Biochemist: The target is ribulose-phosphate 3-epimerase from an unclassified member of the Parcubacteria group.

Target sequence: MLEIIPSVNETEWVLVKKRIESVALAADWIELDISDGTLGSVVTWNAPGDMANLHFTRPVRFAAHLMVRNPEEYIKPWIQAGSRRIIVQWEGIAPKGIGAIFHSSLSKRIAGLAQICKDNWVEFGISLGIHVEPKQADSILKFCDVVQILAGVPGPSKQAFHEPSLYRMVALVGLRTTKKLGFRTEWDIGVNPDTIESIKKSGADIIASTSFVFNSTDPIRALEYLKNKAKGLV

Starting minibinder: MTLREQIRAVFDRIREVIKELPEEIRAIMIRWIEGYSEFISNPEVTDDELRTFLENLRNFLELLEALQERIRRQ

Co-folded model of the target and the binder:
């Protein structure tokens, strides 16, 4: 079943809270982009304790997208804040061009993060930026409940639509098929009415939108429009 | 035609279409096609798995053909 979710990427809690509240009556899932400046110049709001200040009249679930080099330091606080999904950025943990890793293989680190999530009934995922081909993650896909094609570089929310990433999604679906794995695929960056049908056709199960939803005067209506567009109803 | 024959026909079509596409996309698609050789020939792959694969493959071909058409109009 295709899911379309709002994604929030802001520098201050006041702005994050405003965006969450603007969609809370219609969204079942909201993704929170968390960047600490280690994977680029972007630094977002990153205070899981602030989530205690939210009050909802209906169930809303949160995904925390951790664009950081040491996800082990973030994962438990974000689970404690109520996240039901954790997505770790590949570029923050993989060996190529990444900071020191104290004698752990990539597979061992990923398995450990996935186990922490499993022990807390939280979904685990990994995100792959535009310079990462899905095949590079082949050995760790078995630990994932979700794999995100990030159609941009980690950090910024507003980036041009990266069409070659449609075929990275095709390749990721291929790995799922040939390895008989069950993860759901997610797409982030460049989502709007003109791109969403192609994104769906590439094999995305989850589609995350930031700008189209939150630059609208009516974010809930914008979210519903994307859902209807993906279904071919408009 | 059998499901495997239909799949091979779609792959042949994809190979032709990608010749006109940008290098980055063509490289991804070549590696993707190469990754399926053992899956398609594996007798343990069920007809339902092959049908699902064929449906996805046809959707992927539509993406590629739409891009090819745009390039031809430029």
């Amino acid at each position: 079943m295709l899911e379309i979710i709002p994604s929030v990427n802001e520098t201050e809690w006041v702005l994050v809270k405003k965006r969450i509240e603007s969609v809370a009556l219609a969204a079942d899932w909201i993704e929170l982009d968390i960047s600490d400046g280690t994977l680029g110049s972007v630094v977002t709001w990153n205070a899981p304790g602030d989530m205690a200040n939210l009050h909802f009249t209906r169930p809303v679930r949160f995904a925390a997208h951790l664009m950081v080099r040491n996800p082990e330091e973030y994962i438990k606080p974000w689970i404690q804040a109520g996240s039901r999904r954790i997505i770790v950025q590949w570029e923050g943990i993989a060996p190529k061009g990444i900071g020191a890793i104290f004698h752990s293989s990539l597979s061992k680190r990923i398995a450990g993060l996935a186990q922490i999530c499993k022990d807390n009934w939280v979904e685990f995922g990994i995100s792959l930026g535009i310079h990462v081909e899905p095949k590079q993650a082949d050995s760790i896909l078995k630990f994932c409940d979700v794999v995100q094609i990030l159609a941009g570089v980690p950090g910024p929310s507003k980036q041009a639509f990266h069409e070659p990433s449609l075929y990275r999604m095709v390749a990721l679906v291929g790995l799922r098929t040939t390895k008989k794995l069950g993860f759901r695929t997610e797409w982030d960056i460049g989502v709007n009415p003109d791109t969403i049908e192609s994104i769906k056709k590439s094999g995305a199960d989850i589609i995350a939108s930031t700008s189209f939803v939150f630059n609208s005067t009516d974010p809930i209506r914008a979210l519903e429009y994307l859902k209807n567009k993906a279904k071919g109803l408009v | 035609m059998t499901l495997r024959e239909q799949i091979r026909a779609v792959f042949d079509r994809i190979r032709e279409v990608i010749k006109e596409l940008p290098e980055e996309i063509r490289a991804i698609m070549i590696r993707w096609i190469e990754g399926y050789s053992e899956f398609i020939s594996n007798p343990e792959v069920t007809d339902d798995e092959l049908r699902t694969f064929l449906e996805n493959l046809r959707n992927f071909l539509e993406l590629l053909e739409a891009l090819q058409e745009r390039i031809r109009r430029q």

Structural biologist: Every structure and outcome we discuss is predicted, and none comes from measurement.

Biochemist: The first trial substitutes W to V at position 32, in the binder's second helix. How does it fare?

Structural biologist: It scores far above the start and becomes the incumbent. Tryptophan lies against the target's V170 and hydrogen-bonds to its backbone, whereas valine rests on neighbouring A171. The smaller side chain probably lets the helices fit together more comfortably, outweighing the lost bond.

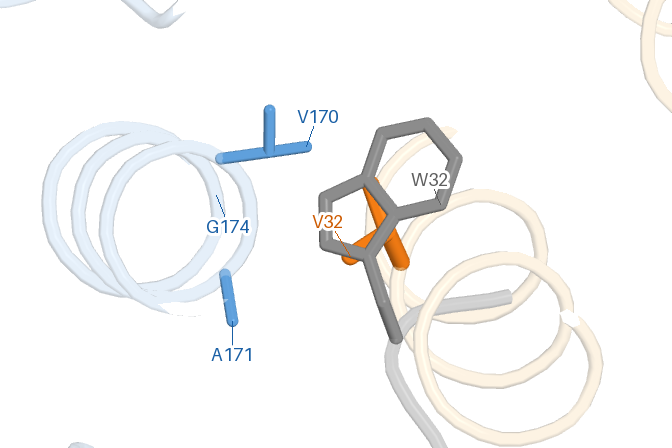
W to V at position 32, with the old side chain gray, the new one orange, and target residues V170, A171 and G174 blue. The close-ups each come from a single predicted structure, whose polar contacts are dashed; the description keeps to bonds found in a majority of the models.

Biochemist: What about M to Y at position 29, in the same helix?

Structural biologist: That is a poorer predicted binder, so methionine stays. It covers the target's V170, while tyrosine finds no lasting partner. Other contacts come and go, and the binder's Y36 loses its hydrogen bond to the backbone of target G174. A rigid ring may fit here less readily than a flexible, nonpolar chain.

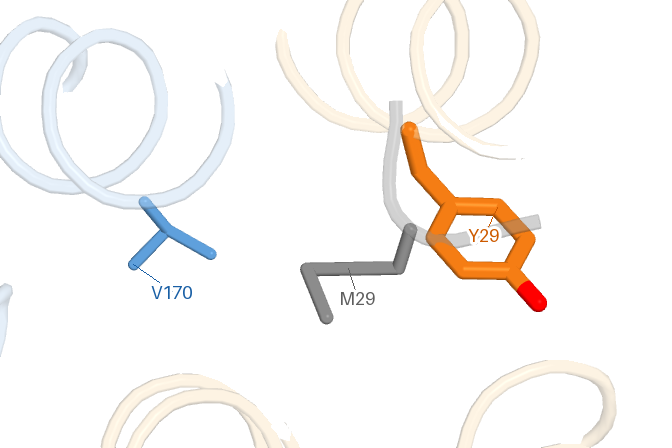
M to Y at position 29, beside target V170.

Biochemist: And L to K at position 63, in the third helix?

Structural biologist: It scores far below the incumbent and is dropped. Leucine nestles among the target's S198, K201 and S202; with lysine, the binder cannot be placed reliably. One plausible cost is confining a positive charge next to K201.

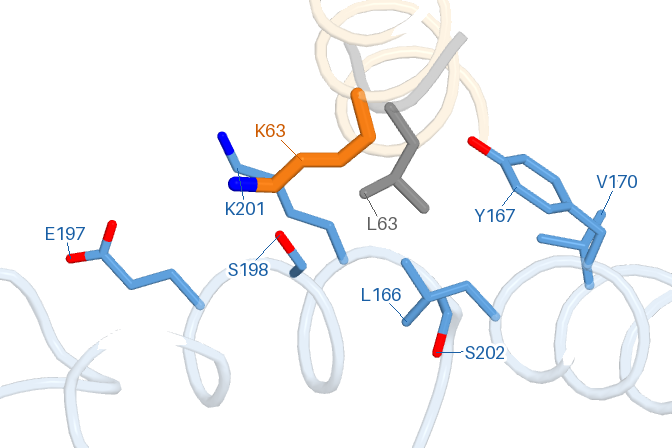
L to K at position 63, laid onto the incumbent's pose near target S198, K201 and S202.

Biochemist: The next trial pairs M to Q at position 29 with R to K at position 70, in the third helix.

Structural biologist: The result is expected to be a much weaker binder, and neither substitution is kept. Lysine preserves arginine's salt bridge to target E163. Glutamine only grazes the target's Y167 and V170, and binder Y36 again loses its hydrogen bond. I suspect the polar amide replaces methionine poorly against V170, but the two effects aren't separated.

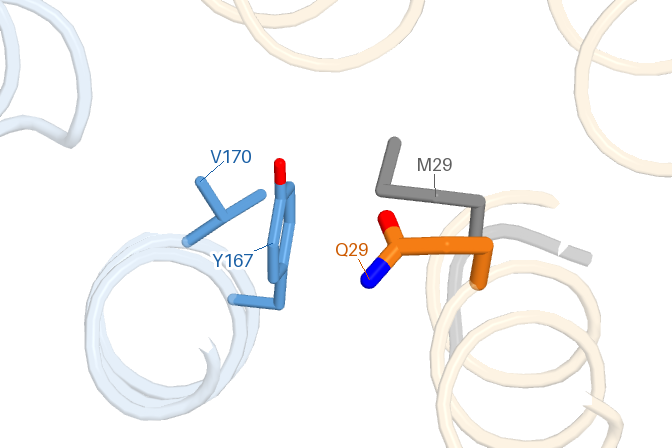
M to Q at position 29, with target Y167 and V170.

Biochemist: How about F to Y at position 39, in the second helix, with N to F at position 56, in the third?

Structural biologist: Together they score below the incumbent, which stands. Tyrosine retains phenylalanine's contacts with target T177 and T178 but loses K180. The new F56 covers target V170 and V173, where asparagine hardly reaches V173. Elsewhere, the binder's M29 leaves V170, its Y36 loses the hydrogen bond, and its F60 shifts from V173 to Y167. Added bulk may unsettle the neighbours, though I can't blame either substitution alone.

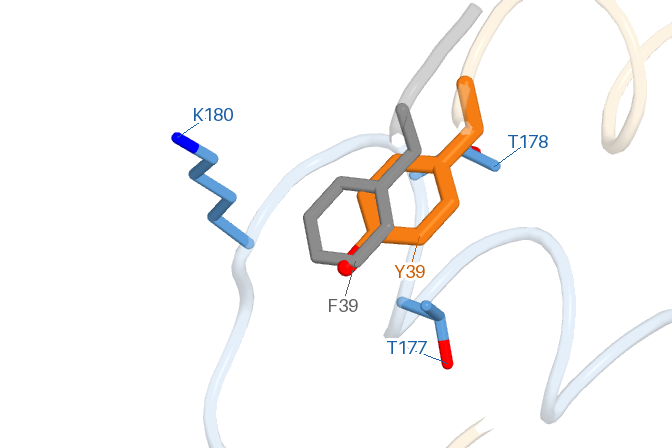
F to Y at position 39, near target T177, T178 and K180.

Biochemist: What does L to H at position 63 give?

Structural biologist: A far poorer predicted binder, so leucine remains. Its contacts with target S198, K201 and S202 give way to an uncertain placement of the whole binder. A polar ring may be awkward in that space.

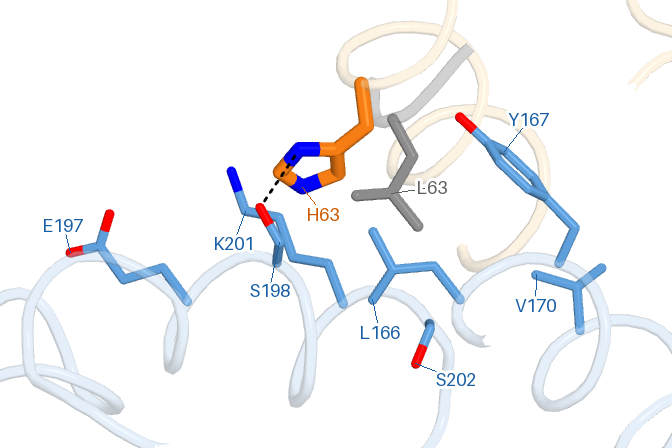
L to H at position 63, with target residues including S198, K201 and S202.

Biochemist: And L to D at position 63?

Structural biologist: That also scores far below the incumbent and is discarded. No dependable arrangement emerges, even though aspartate's charge complements the target's K201. Stripping water from a carboxylate to put it in leucine's place may cost too much.

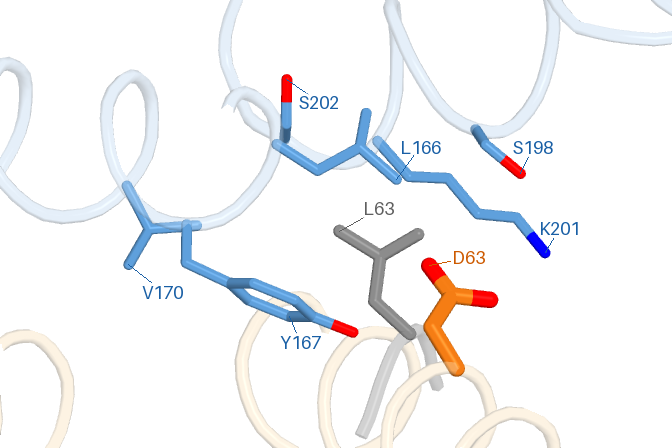
L to D at position 63, near target Y167, S198, K201 and S202.

Biochemist: Next door, what happens with E to K at position 62?

Structural biologist: It scores about level with the incumbent, and glutamate stays. The salt bridge to target K201 disappears, but lysine still lies alongside that residue. The charge pair apparently contributes little.

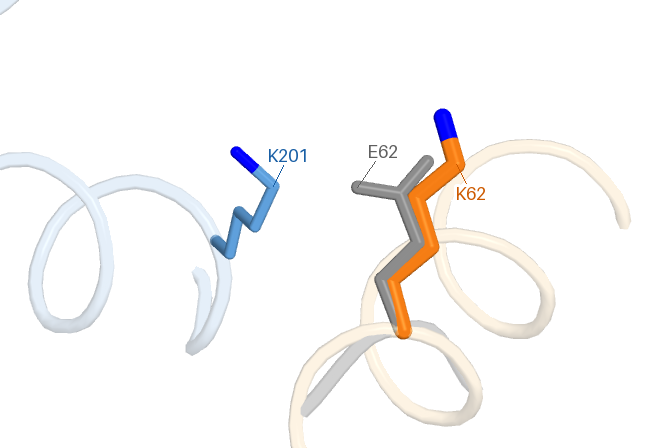
E to K at position 62, beside target K201.

Biochemist: What about R to G at position 70?

Structural biologist: Predicted binding is essentially unchanged, and the incumbent keeps arginine. Glycine gives up the salt bridge to target E163 and supplies nothing in its place, so that bridge looks dispensable too, perhaps because water competes for both charges.

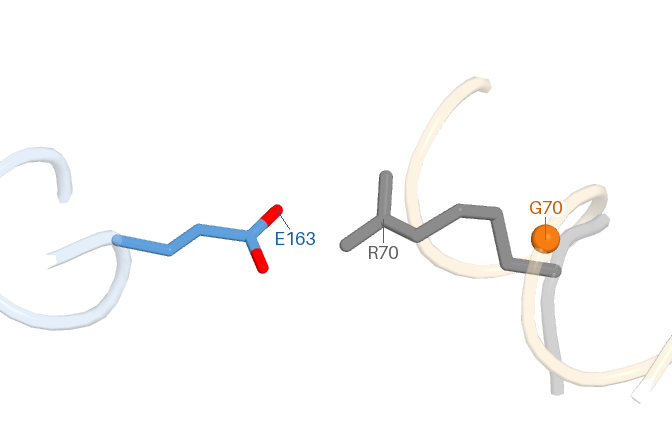
R to G at position 70, with target E163.

Biochemist: How does L to F at position 63 compare?

Structural biologist: It is expected to be a far weaker binder and isn't carried forward. The modelled complex becomes unreliable, leaving no new contacts to interpret. Phenylalanine is hydrophobic like leucine, so its size or shape may be the difficulty beside target S198, K201 and S202.

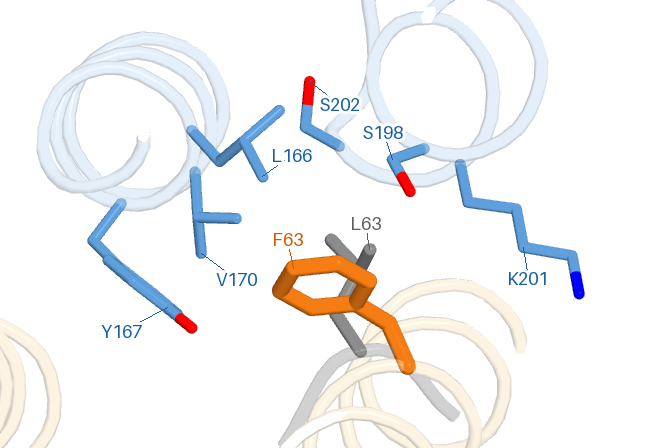
L to F at position 63, among target residues including S198, K201 and S202.

Biochemist: And F to M at position 39?

Structural biologist: This is a far better predicted binder and takes over as the incumbent, with V32 retained. Phenylalanine touches target T177, T178 and K180; methionine keeps the latter two. The binder's Y36 also loses both its packing and its hydrogen bond with target G174. Those losses don't explain the gain, although a flexible chain may settle more easily than a ring.

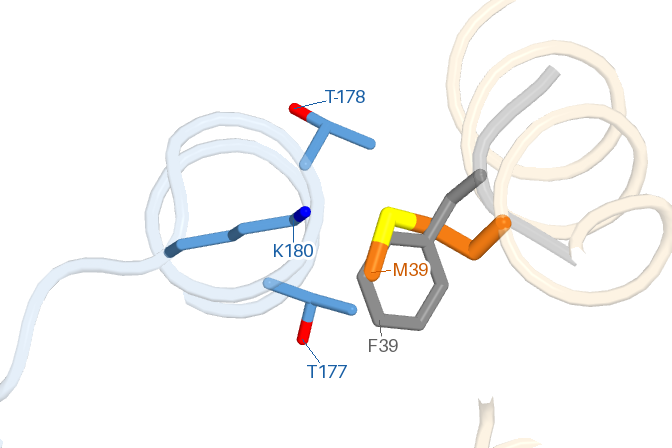
F to M at position 39, beside target T177, T178 and K180.

Biochemist: On that background, what does E to Y at position 62 do?

Structural biologist: It scores about the same, so the incumbent holds. Tyrosine forfeits the salt bridge but stays against target K201 and also reaches E197. As with lysine, the identity of this side chain seems to matter little.

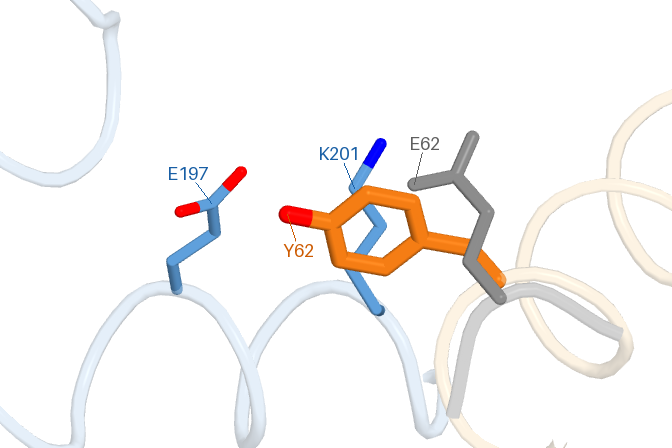
E to Y at position 62, with target E197 and K201.

Biochemist: Another trial combines F to V at position 53 and F to A at position 60, both in the third helix.

Structural biologist: The pair scores above the incumbent, and both are carried forward. Valine only brushes target T177, where phenylalanine sits firmly. Alanine keeps target V170 but gives up V173 and S202. Meanwhile, binder V32 gains contact with V170 and A171, binder Y36 regains G174, and binder M39 leaves K180. Less bulk may let the second helix settle closer, though neither substitution can be credited separately.

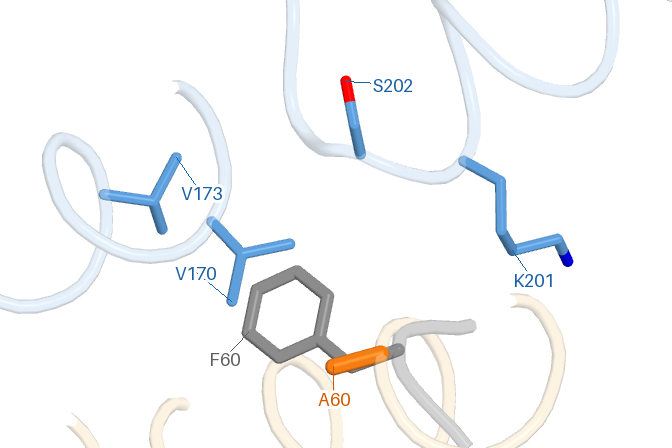
F to A at position 60, near target V170, V173, K201 and S202.

Biochemist: What about R to E at position 51, earlier in that helix?

Structural biologist: Expected binding hardly moves, and arginine stays. Neither side chain has a persistent partner on the target. A contact appears between binder I28 and target E133, without evident benefit.

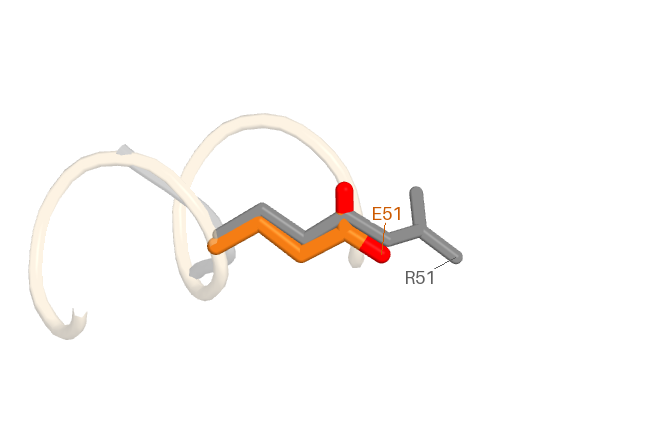
R to E at position 51, with no target residue close enough to draw.

Biochemist: And E to D at position 24, in the second helix?

Structural biologist: It scores on a par with the incumbent and isn't adopted. Glutamate leans on target P164, which the shorter aspartate scarcely reaches, suggesting that this contact is minor.

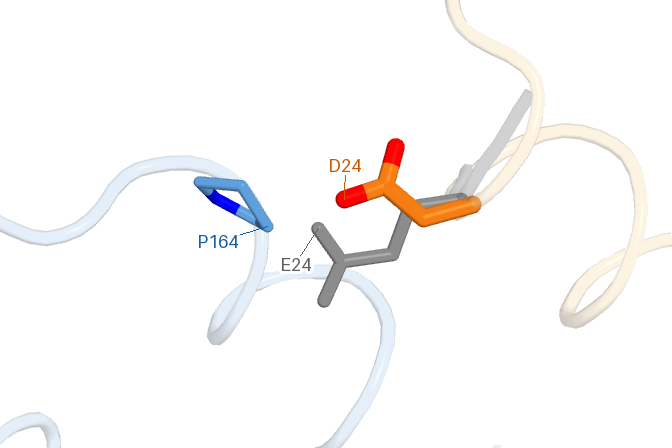
E to D at position 24, beside target P164.

Biochemist: How do L to A at position 64 and L to T at position 67 fare together, in the third helix?

Structural biologist: They make a comparable predicted binder, so both leucines remain. Alanine trades leucine's packing against target Y167 for a hydrogen bond from its own backbone to that residue. Threonine hydrogen-bonds to target E163 and Y167, which leucine merely skims. The polar gains may offset the lost packing.

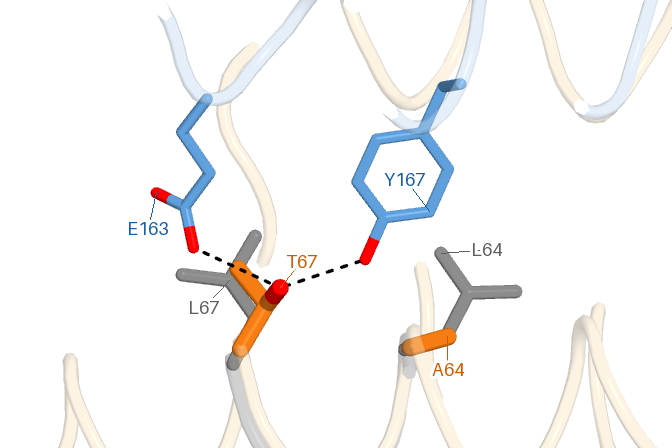
L to A at position 64 and L to T at position 67, with target E163 and Y167.

Biochemist: What happens with L to S at position 63?

Structural biologist: It scores roughly level with the incumbent, which keeps leucine. Serine loses target S198, K201 and S202 but retains both the contact with Y167 and the hydrogen bond to it from the binder's backbone. This site may therefore exclude charges and rings more than it requires leucine. However, the other replacements sit in an earlier incumbent, so the background could matter too.

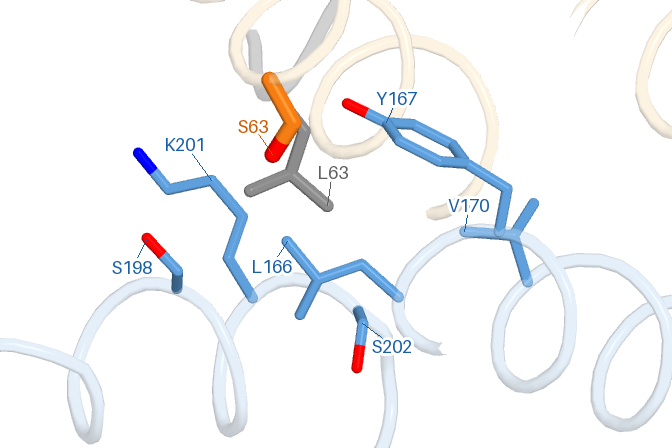
L to S at position 63, near target Y167, S198, K201 and S202.

Biochemist: Which design ranks highest overall?

Structural biologist: The one carrying V32, M39, V53 and A60, which scores far above the start and has a confidently predicted interface.

Its sequence: MTLREQIRAVFDRIREVIKELPEEIRAIMIRVIEGYSEMISNPEVTDDELRTVLENLRNALELLEALQERIRRQ

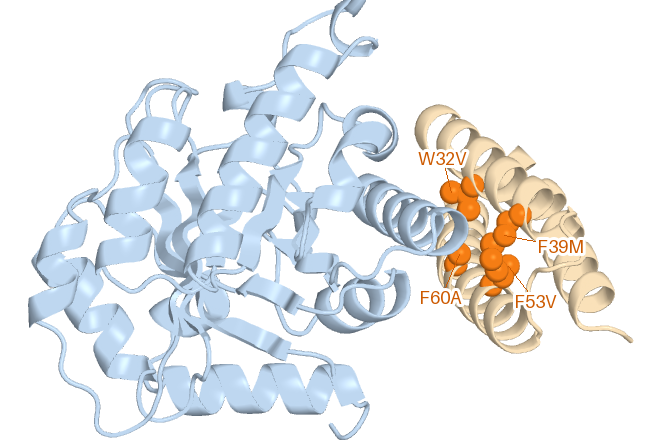
The final complex, with the target pale blue, the binder pale orange, and side chains that differ from the start as orange spheres.

Biochemist: So what does this target want from a binder?

Structural biologist: The predictions favor modestly sized, nonpolar side chains along the target's helical stretch from Y167 to T178. The binder's I25, I28, L63 and L64 gather around Y167, its M29, V32 and A60 cover V170, and its Y36 and M39 meet T177 and T178. The clearest preferences are valine over tryptophan at 32 and methionine over phenylalanine at 39, with smaller residues at 53 and 60 favored as a pair.

They also favor keeping methionine at 29 and avoiding charged or ring-bearing residues at 63, where leucine serves and serine is tolerated in the final background. The salt bridges from binder positions 62 and 70 each appear optional, so fit along the target helix seems to matter more than these charge pairs.